# Fitting an antibody to the helices of a histidine kinase

A helical surface that mixes hydrophobic side chains with charges of both signs poses a difficult chemical problem. A binder must cover the nonpolar parts while compensating any charged group that it shields from water. The target here is such a surface, from a bacterial signal transduction histidine kinase dimerisation/phosphoacceptor domain-containing protein.

Target sequence: MSVELRSPLTAIKGSAKILLDGDGITEDIHKEFLEIINSESDRLTRLIIDAQSLTDILETAVAGAHDPEANRP

The binder is an antibody Fv, and its heavy and light variable domains are each numbered sequentially.

Starting binder: VH: QVQLQQPGTELVNPGASLKMSCKTSGYHFALREVHWVKQTPGQGLEWIGAIRAFVNTISYSQKFKGKATLTTDTSSSTAYMQLSSLTSEDSAVYYCARGRNDILDYWGQGTSVTVSS VL: QIVLTQSPSSLAVSVGEKVTLSCKSSQSLLEIISGRNYLAWYQQKSGRSPKLLLHWASTRASGVPDRFTGSGSGTDFTLTISSVKAEDLAVYYCQQDFLYPLTFGGGTKLEIK

This is the structural model for those sequences.
Amino acid sequence: MSVELRSPLTAIKGSAKILLDGDGITEDIHKEFLEIINSESDRLTRLIIDAQSLTDILETAVAGAHDPEANRP
Amino acid sequence: QVQLQQPGTELVNPGASLKMSCKTSGYHFALREVHWVKQTPGQGLEWIGAIRAFVNTISYSQKFKGKATLTTDTSSSTAYMQLSSLTSEDSAVYYCARGRNDILDYWGQGTSVTVSS
Amino acid sequence: QIVLTQSPSSLAVSVGEKVTLSCKSSQSLLEIISGRNYLAWYQQKSGRSPKLLLHWASTRASGVPDRFTGSGSGTDFTLTISSVKAEDLAVYYCQQDFLYPLTFGGGTKLEIK
């Protein structure tokens, strides 16, 4: 979980740092880094949604563990 | 214009390793992903993994962990994939592709690998 | 991993006909905050590499003719070719980019009668 979130965060922080500190960055490169920030934010959102789906699956499995029919092989 | 250039064919012996190149041009290499895809008649298209040079991250499909190793040389704008311990099941066409947030918008022409048995 | 199932596996049509290709996902590809569906379509002609046609389910890549349209959301997606041309002979693949590992459908082979 935390390792999966660290990669998009690293990309966002690295891109923001370059934009804040960068002299001589062309307009094209500037736009590239903004696009990276935007796309990596989208990736974080997908990872959060996937984590919520896993939680829902685990909660269903716990509920099923109390149901004798669900515990049969 | 964006181009990804791959060697056309490789004939290799079983048990050997093969390192293939993906030479890129026309874009800022380190800022975008390079993805690798295997194509066979029986398995279709299978994603192997992706490498992002500017954050030094590599992701592999579980099936290809231990089989494929992805690297880059940013100074030459080149991505590499090494396949180890080759068998006839590794005979396939291997593509590299540029990713923009996992959208594979430009592809190399593919390297056809034949592992002789 | 996310499984994509394409249908039909092949079909043959005449020039000028409308073609509808299906791609079904084992889980939703809709990201509800952005409203995007993380599904792409590729065309592959014999002996060539795949070419991106559509991404985010319905957004055409640069240079792709208007006769190619994408639709659907969640788990059910469709590629439509409104008036098939002879040059459309190819295999068409869907691909999800919602999560790693990226996965592809098995493809639909389009033949021209």

At the outset, the heavy chain covers target Ala11, Ile29, Phe33 and Ile36 and pairs with nearby charges, while the light chain meets the stretch from Asp42 to Asp50. Each mutant is compared with the parent sequence, meaning the best design up to that point. All structures and outcomes come from prediction, not measurement, and real binding may differ.

## 1. Heavy positions 28, 31, 32 and 57

If heavy p.His28Gly, p.Leu31Phe, p.Arg32Lys and p.Thr57Arg are made together, predicted binding stays about the same. In CDR-H1, Gly28 gives up the packing on target Ile29 and Glu32, but the larger Phe31 reaches both while still covering Phe33 and Ile36. Lys32 preserves the salt bridges to target Glu32 and Glu35. In CDR-H2, Arg57 pairs with target Glu40 but approaches the like charge of Arg43. Gains and losses may cancel, and none of the four is kept.

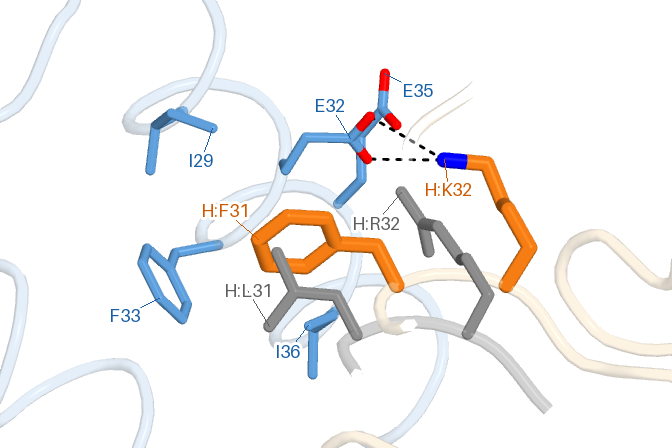
Heavy p.Leu31Phe and p.Arg32Lys beside target Ile29, Glu32, Phe33, Glu35 and Ile36, with old side chains gray, new ones orange and target residues blue. Dashes in these pictures mark polar contacts in a single prediction; the text counts only contacts that most of the models share.

## 2. Light position 33

The predicted effect of light p.Ile33Glu on binding is negligible. In CDR-L1, the isoleucine rests against target Thr45, which the glutamate only grazes. This hydrophobic contact appears to contribute little, and the parent sequence stands.

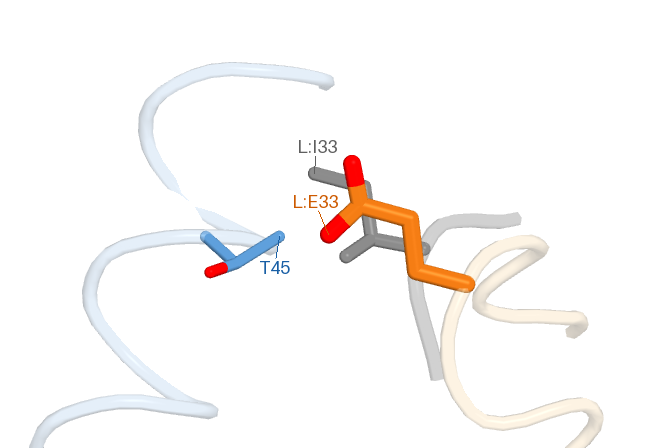
Light p.Ile33Glu with target Thr45.

## 3. Heavy position 55

Heavy p.Val55His, within CDR-H2, favors binding in the prediction. Valine lies against target Thr10 and Ala11, whereas histidine retains only Thr10. Elsewhere, heavy His28 gains a hydrogen bond to target Asp28, and heavy Arg32 loses its bridge to Glu35. An imidazole offers both a flat face and hydrogen bonding, which could suit these small target residues, but the contacts here do not clearly explain the gain. This mutant becomes the parent sequence.

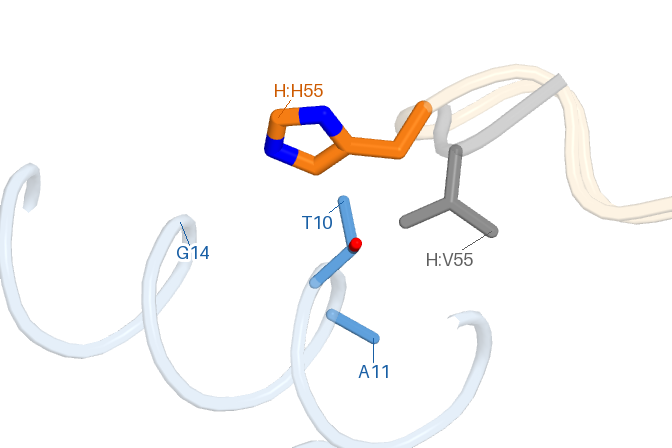
Heavy p.Val55His with target Thr10, Ala11 and Gly14.

## 4. Light position 36

With light p.Arg36Val, predicted binding goes down. The CDR-L1 arginine forms a salt bridge with target Asp42, while the short, uncharged valine makes no lasting contact. Leaving the carboxylate without this partner is the likely cost, so Arg36 stays.

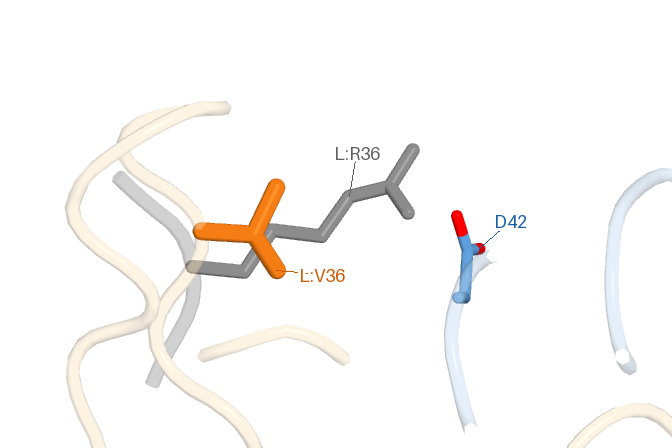
Light p.Arg36Val with target Asp42.

## 5. Light position 97

For light p.Asp97Asn, the computed effect on binding is essentially null. Both residues at this CDR-L3 position make a backbone hydrogen bond to target Arg46. Such a bond does not require a charged side chain, which may explain the tolerance. The substitution is not retained.

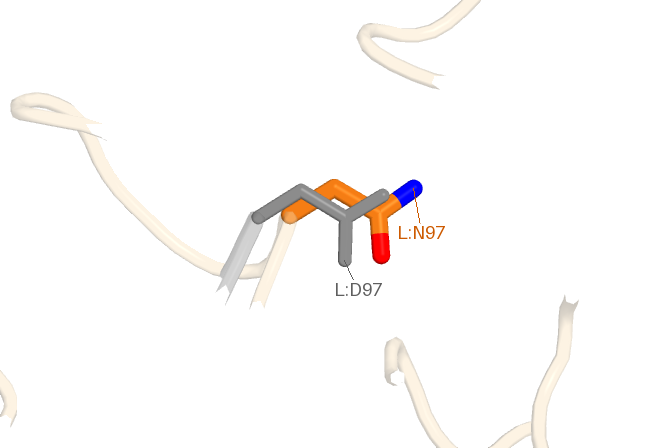
Close-up of light p.Asp97Asn, with no target residue near enough to be drawn.

## 6. Heavy position 100 and light positions 36, 38 and 100

Heavy p.Arg100Lys, combined with light p.Arg36Gly, p.Tyr38Val and p.Tyr100Ile, has a roughly neutral influence on modelled binding. The heavy chain loses a salt bridge to target Glu35. The light chain loses its bridge to Asp42, most of its position 38 packing on Arg46, and the hydrogen bond from Tyr100 to Arg43; Ile100 merely brushes target Glu4.

The binder also shifts on the target, and heavy Arg32 regains Glu35. Rearrangement may offset the losses, so no single residue is shown to be dispensable. The parent sequence is unchanged.

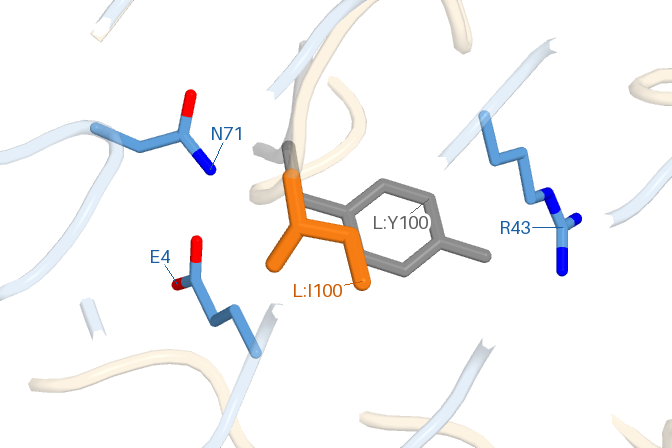
Light p.Tyr100Ile with target Glu4, Arg43 and Asn71.

## 7. Light position 100

If light p.Tyr100Arg is made on its own, predicted binding goes up. This CDR-L3 substitution replaces a hydrogen bond to target Arg43 with a close approach of two positive charges, and heavy Asp102 loses its bridge to target Arg46. Neither change explains an improvement. New packing in CDR-H2, of heavy Phe54 on target Ser15 and heavy Thr57 on Thr10, suggests that the benefit may be indirect. Light Arg100 is carried forward.

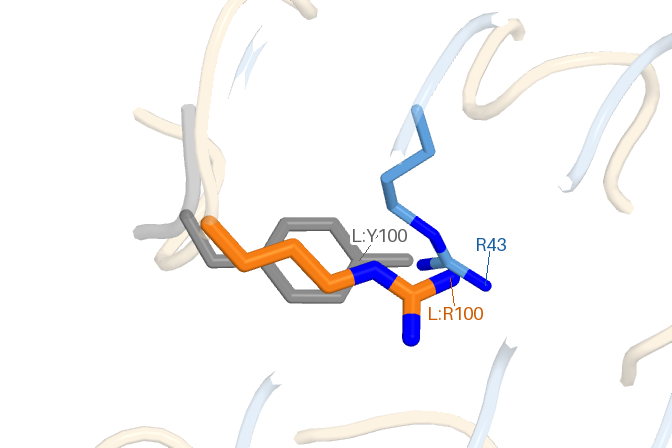
Light p.Tyr100Arg with target Arg43.

## 8. Light position 31

Light p.Glu31Leu has little predicted effect on binding. The CDR-L1 glutamate lies against target Thr45 and Ile49, and leucine adds Arg46. Across the interface, heavy His55 gains hydrogen bonds to target Ser15 and the Ala11 backbone, while heavy Phe54 leaves Gly14 and Ser15. Leucine plausibly suits its partly nonpolar surroundings, but the exchange brings no net advantage and is not adopted.

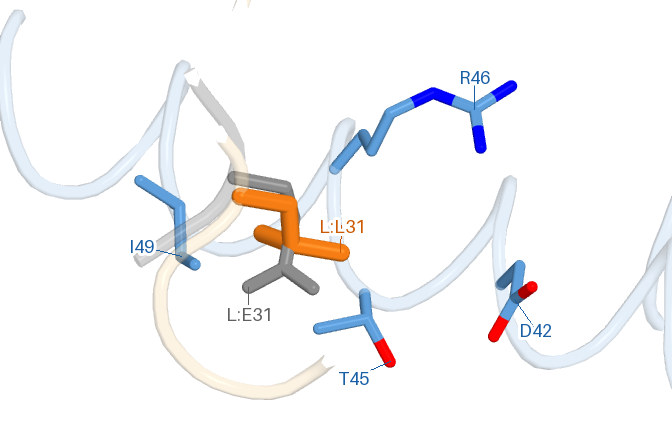
Light p.Glu31Leu with target Asp42, Thr45, Arg46 and Ile49.

## 9. Light position 98

In CDR-L3, light p.Phe98Leu is predicted to disfavor binding. Both residues contact target Arg46 and hydrogen-bond to it through the backbone. An aromatic face, however, can interact with a guanidinium group in a way that an aliphatic chain cannot, which may account for the decline. Light Tyr38 also trades its hydrogen bond to Arg46 for one to Asp42, although heavy Asp102 recovers its bridge to Arg46. Phe98 remains.

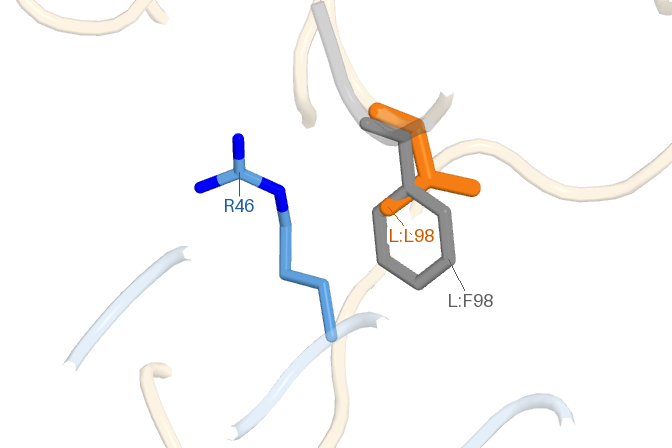
Light p.Phe98Leu with target Arg46.

## 10. Light position 33

When light p.Ile33Glu is made in the current parent sequence, computed binding holds steady. Isoleucine now only skims target Thr45, and glutamate has no persistent contact. There seems to be little to lose here, and the mutant is set aside.

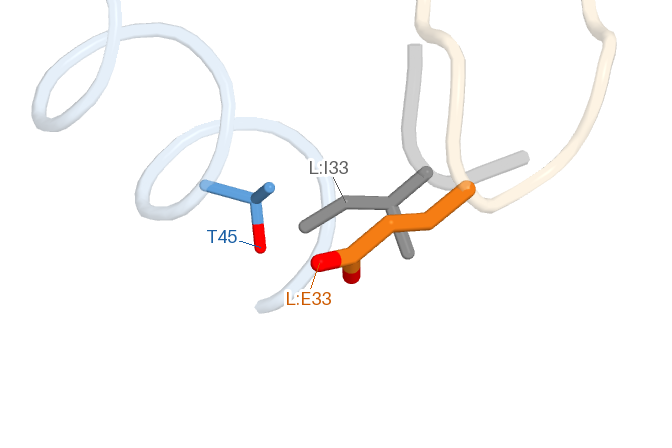
Light p.Ile33Glu with target Thr45.

## 11. Light position 98

The modelled effect of light p.Phe98Trp on binding is close to null. Tryptophan preserves both interactions with target Arg46, extends over Ile49 and Asp50, and hydrogen-bonds to Asp50. Meanwhile, heavy Glu33 loses its bridge to target Arg43. Taken with the leucine mutant, this suggests that an aromatic ring matters but a larger one adds no net benefit. The parent sequence keeps phenylalanine.

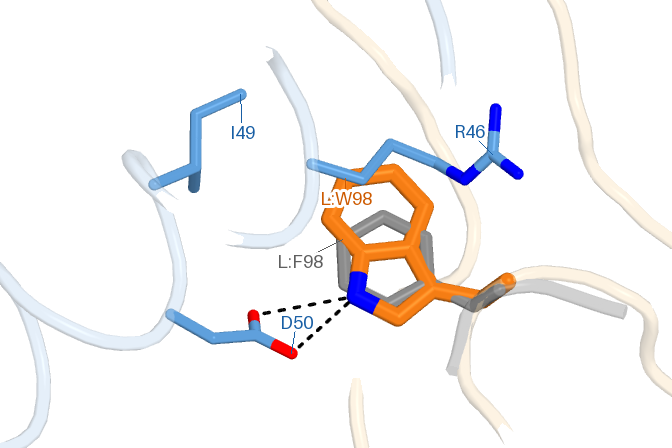
Light p.Phe98Trp with target Arg46, Ile49 and Asp50.

## 12. Light position 34

Light p.Ser34Asn, in CDR-L1, is about neutral for predicted binding. Serine has no regular contact with the target, and the longer asparagine just reaches Asp42. An amide can donate a hydrogen bond to a carboxylate, but none appears here, and the substitution is not kept.

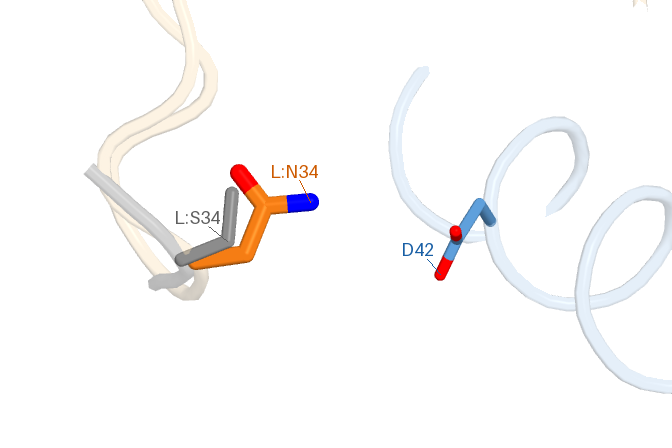
Light p.Ser34Asn with target Asp42.

## 13. Heavy position 32

If heavy p.Arg32Ile is introduced, predicted binding falls sharply. Arginine bridges target Glu32 and Glu35, whereas isoleucine only leans on Ile36. The binder moves, heavy Leu31 leaves target Glu32 and Ile36, and heavy His28 loses its hydrogen bond to Asp28. Lysine preserved both bridges in mutant 1, so a positive charge here probably helps to hold CDR-H1 in place. Arg32 is retained.

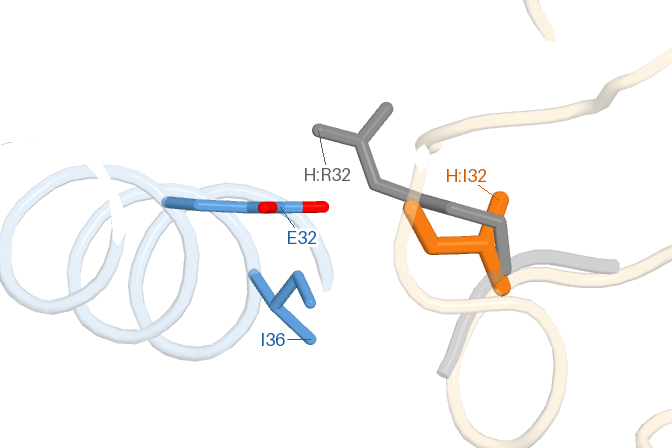
Heavy p.Arg32Ile with target Glu32 and Ile36, the old binder superimposed on the new pose.

## 14. Light positions 31, 32, 34 and 97

The joint effect of light p.Glu31Leu, p.Ile32Ser, p.Ser34Asn and p.Asp97Gly on predicted binding is favorable. Position 31 moves from target Thr45 and Ile49 to Asp42 and Arg46, and Asn34 now hydrogen-bonds to Asp42. Position 32 makes no stable contact before or after, and Gly97 keeps the backbone bond to Arg46. Heavy His55 also gains hydrogen bonds to target Ser15 and the Ala11 backbone.

Removing two carboxylates may ease the approach to this partly acidic stretch. However, Leu31 and Asn34 are each neutral alone, and Ser32 and Gly97 are untested alone, so the credit belongs to the set. All four enter the parent sequence.

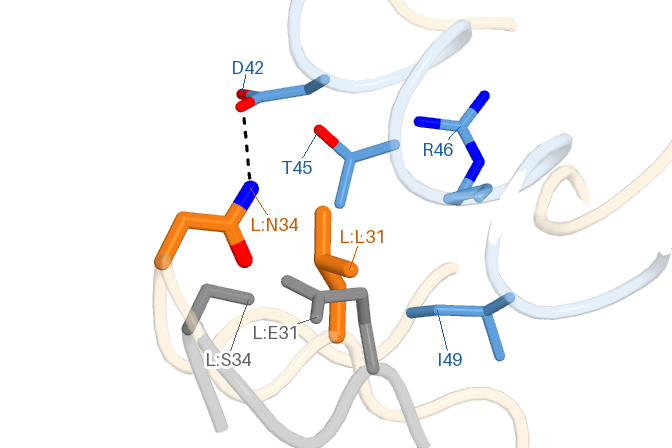
Light p.Glu31Leu and p.Ser34Asn with target Asp42, Thr45, Arg46 and Ile49.

## 15. Light position 33

Light p.Ile33Phe has no appreciable influence on computed binding. Phenylalanine sits against target Thr45 just as isoleucine does. The ring finds no additional partner, which probably explains the lack of gain, and Ile33 stays.

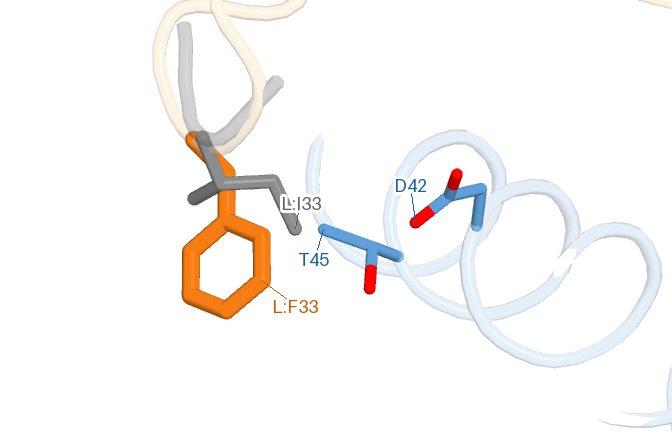
Light p.Ile33Phe with target Asp42 and Thr45.

## 16. Light position 33

If light p.Ile33Glu is made in the remodelled CDR-L1, predicted binding again stays level. This time glutamate keeps the contact with target Thr45. Heavy His55 loses its hydrogen bonds to target Ala11 and Ser15 as heavy Phe54 settles on Gly14 and Ser15, suggesting that the two arrangements are comparable. The parent sequence stands.

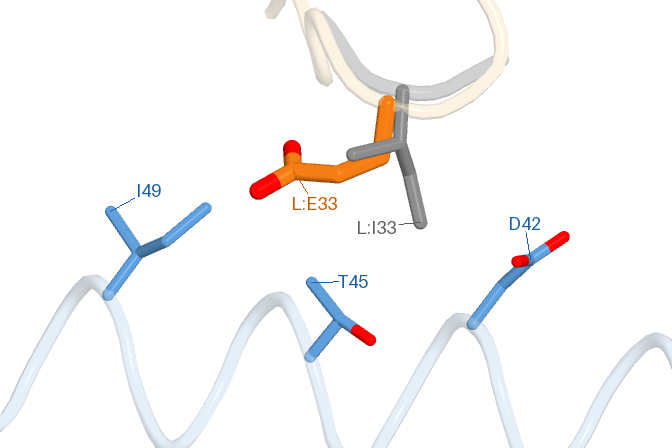
Light p.Ile33Glu with target Asp42, Thr45 and Ile49.

## 17. Heavy position 100

For heavy p.Arg100Lys alone, the expected effect on binding is negligible. The CDR-H3 arginine bridges target Glu32 and lies against Glu35, while lysine directs both its packing and its charge to Glu35. Either cation apparently finds a partner among these glutamates, and arginine is kept.

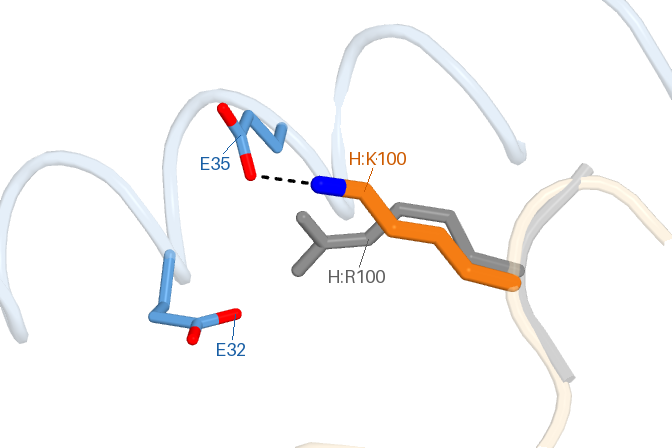
Heavy p.Arg100Lys with target Glu32 and Glu35.

## What the target asks of a binder

The best design is mutant 14, which carries heavy p.Val55His and light p.Glu31Leu, p.Ile32Ser, p.Ser34Asn, p.Asp97Gly and p.Tyr100Arg. Its interface is modelled with confidence, and its predicted binding is far better than that of the starting binder.

Final binder: VH: QVQLQQPGTELVNPGASLKMSCKTSGYHFALREVHWVKQTPGQGLEWIGAIRAFHNTISYSQKFKGKATLTTDTSSSTAYMQLSSLTSEDSAVYYCARGRNDILDYWGQGTSVTVSS VL: QIVLTQSPSSLAVSVGEKVTLSCKSSQSLLLSINGRNYLAWYQQKSGRSPKLLLHWASTRASGVPDRFTGSGSGTDFTLTISSVKAEDLAVYYCQQGFLRPLTFGGGTKLEIK

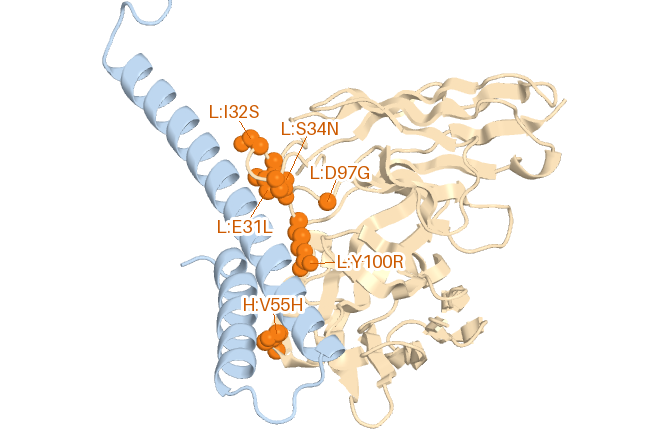
The whole final complex, with the target pale blue, the binder pale orange and side chains that differ from the start as orange spheres.

On the heavy chain, the predictions favor positive charge facing target Glu32 and Glu35, above all at position 32; at position 100, arginine and lysine serve about equally. Heavy Leu31 and Phe54 provide nonpolar cover around target Phe33, and heavy Arg52 pairs with Glu40, although their individual contributions are not isolated. At heavy 55, histidine is preferred to valine beside target Thr10, Ala11 and Ser15.

On the light chain, the predictions center on target Arg46, which meets Tyr38, the backbone at 97 and 98, and a preferably aromatic side chain at 98, as well as heavy Asp102. They favor Leu31, Ser32, Asn34 and Gly97 as a group, and arginine over tyrosine at light 100 despite the neighboring target Arg43. Light 33 accepts aliphatic, aromatic or acidic residues.

The changes to avoid, by these predictions, are replacing heavy Arg32 or light Arg36 with a branched hydrophobic residue and exchanging the ring at light 98 for leucine. Extra bulk at light 33 or 98 brings no expected reward.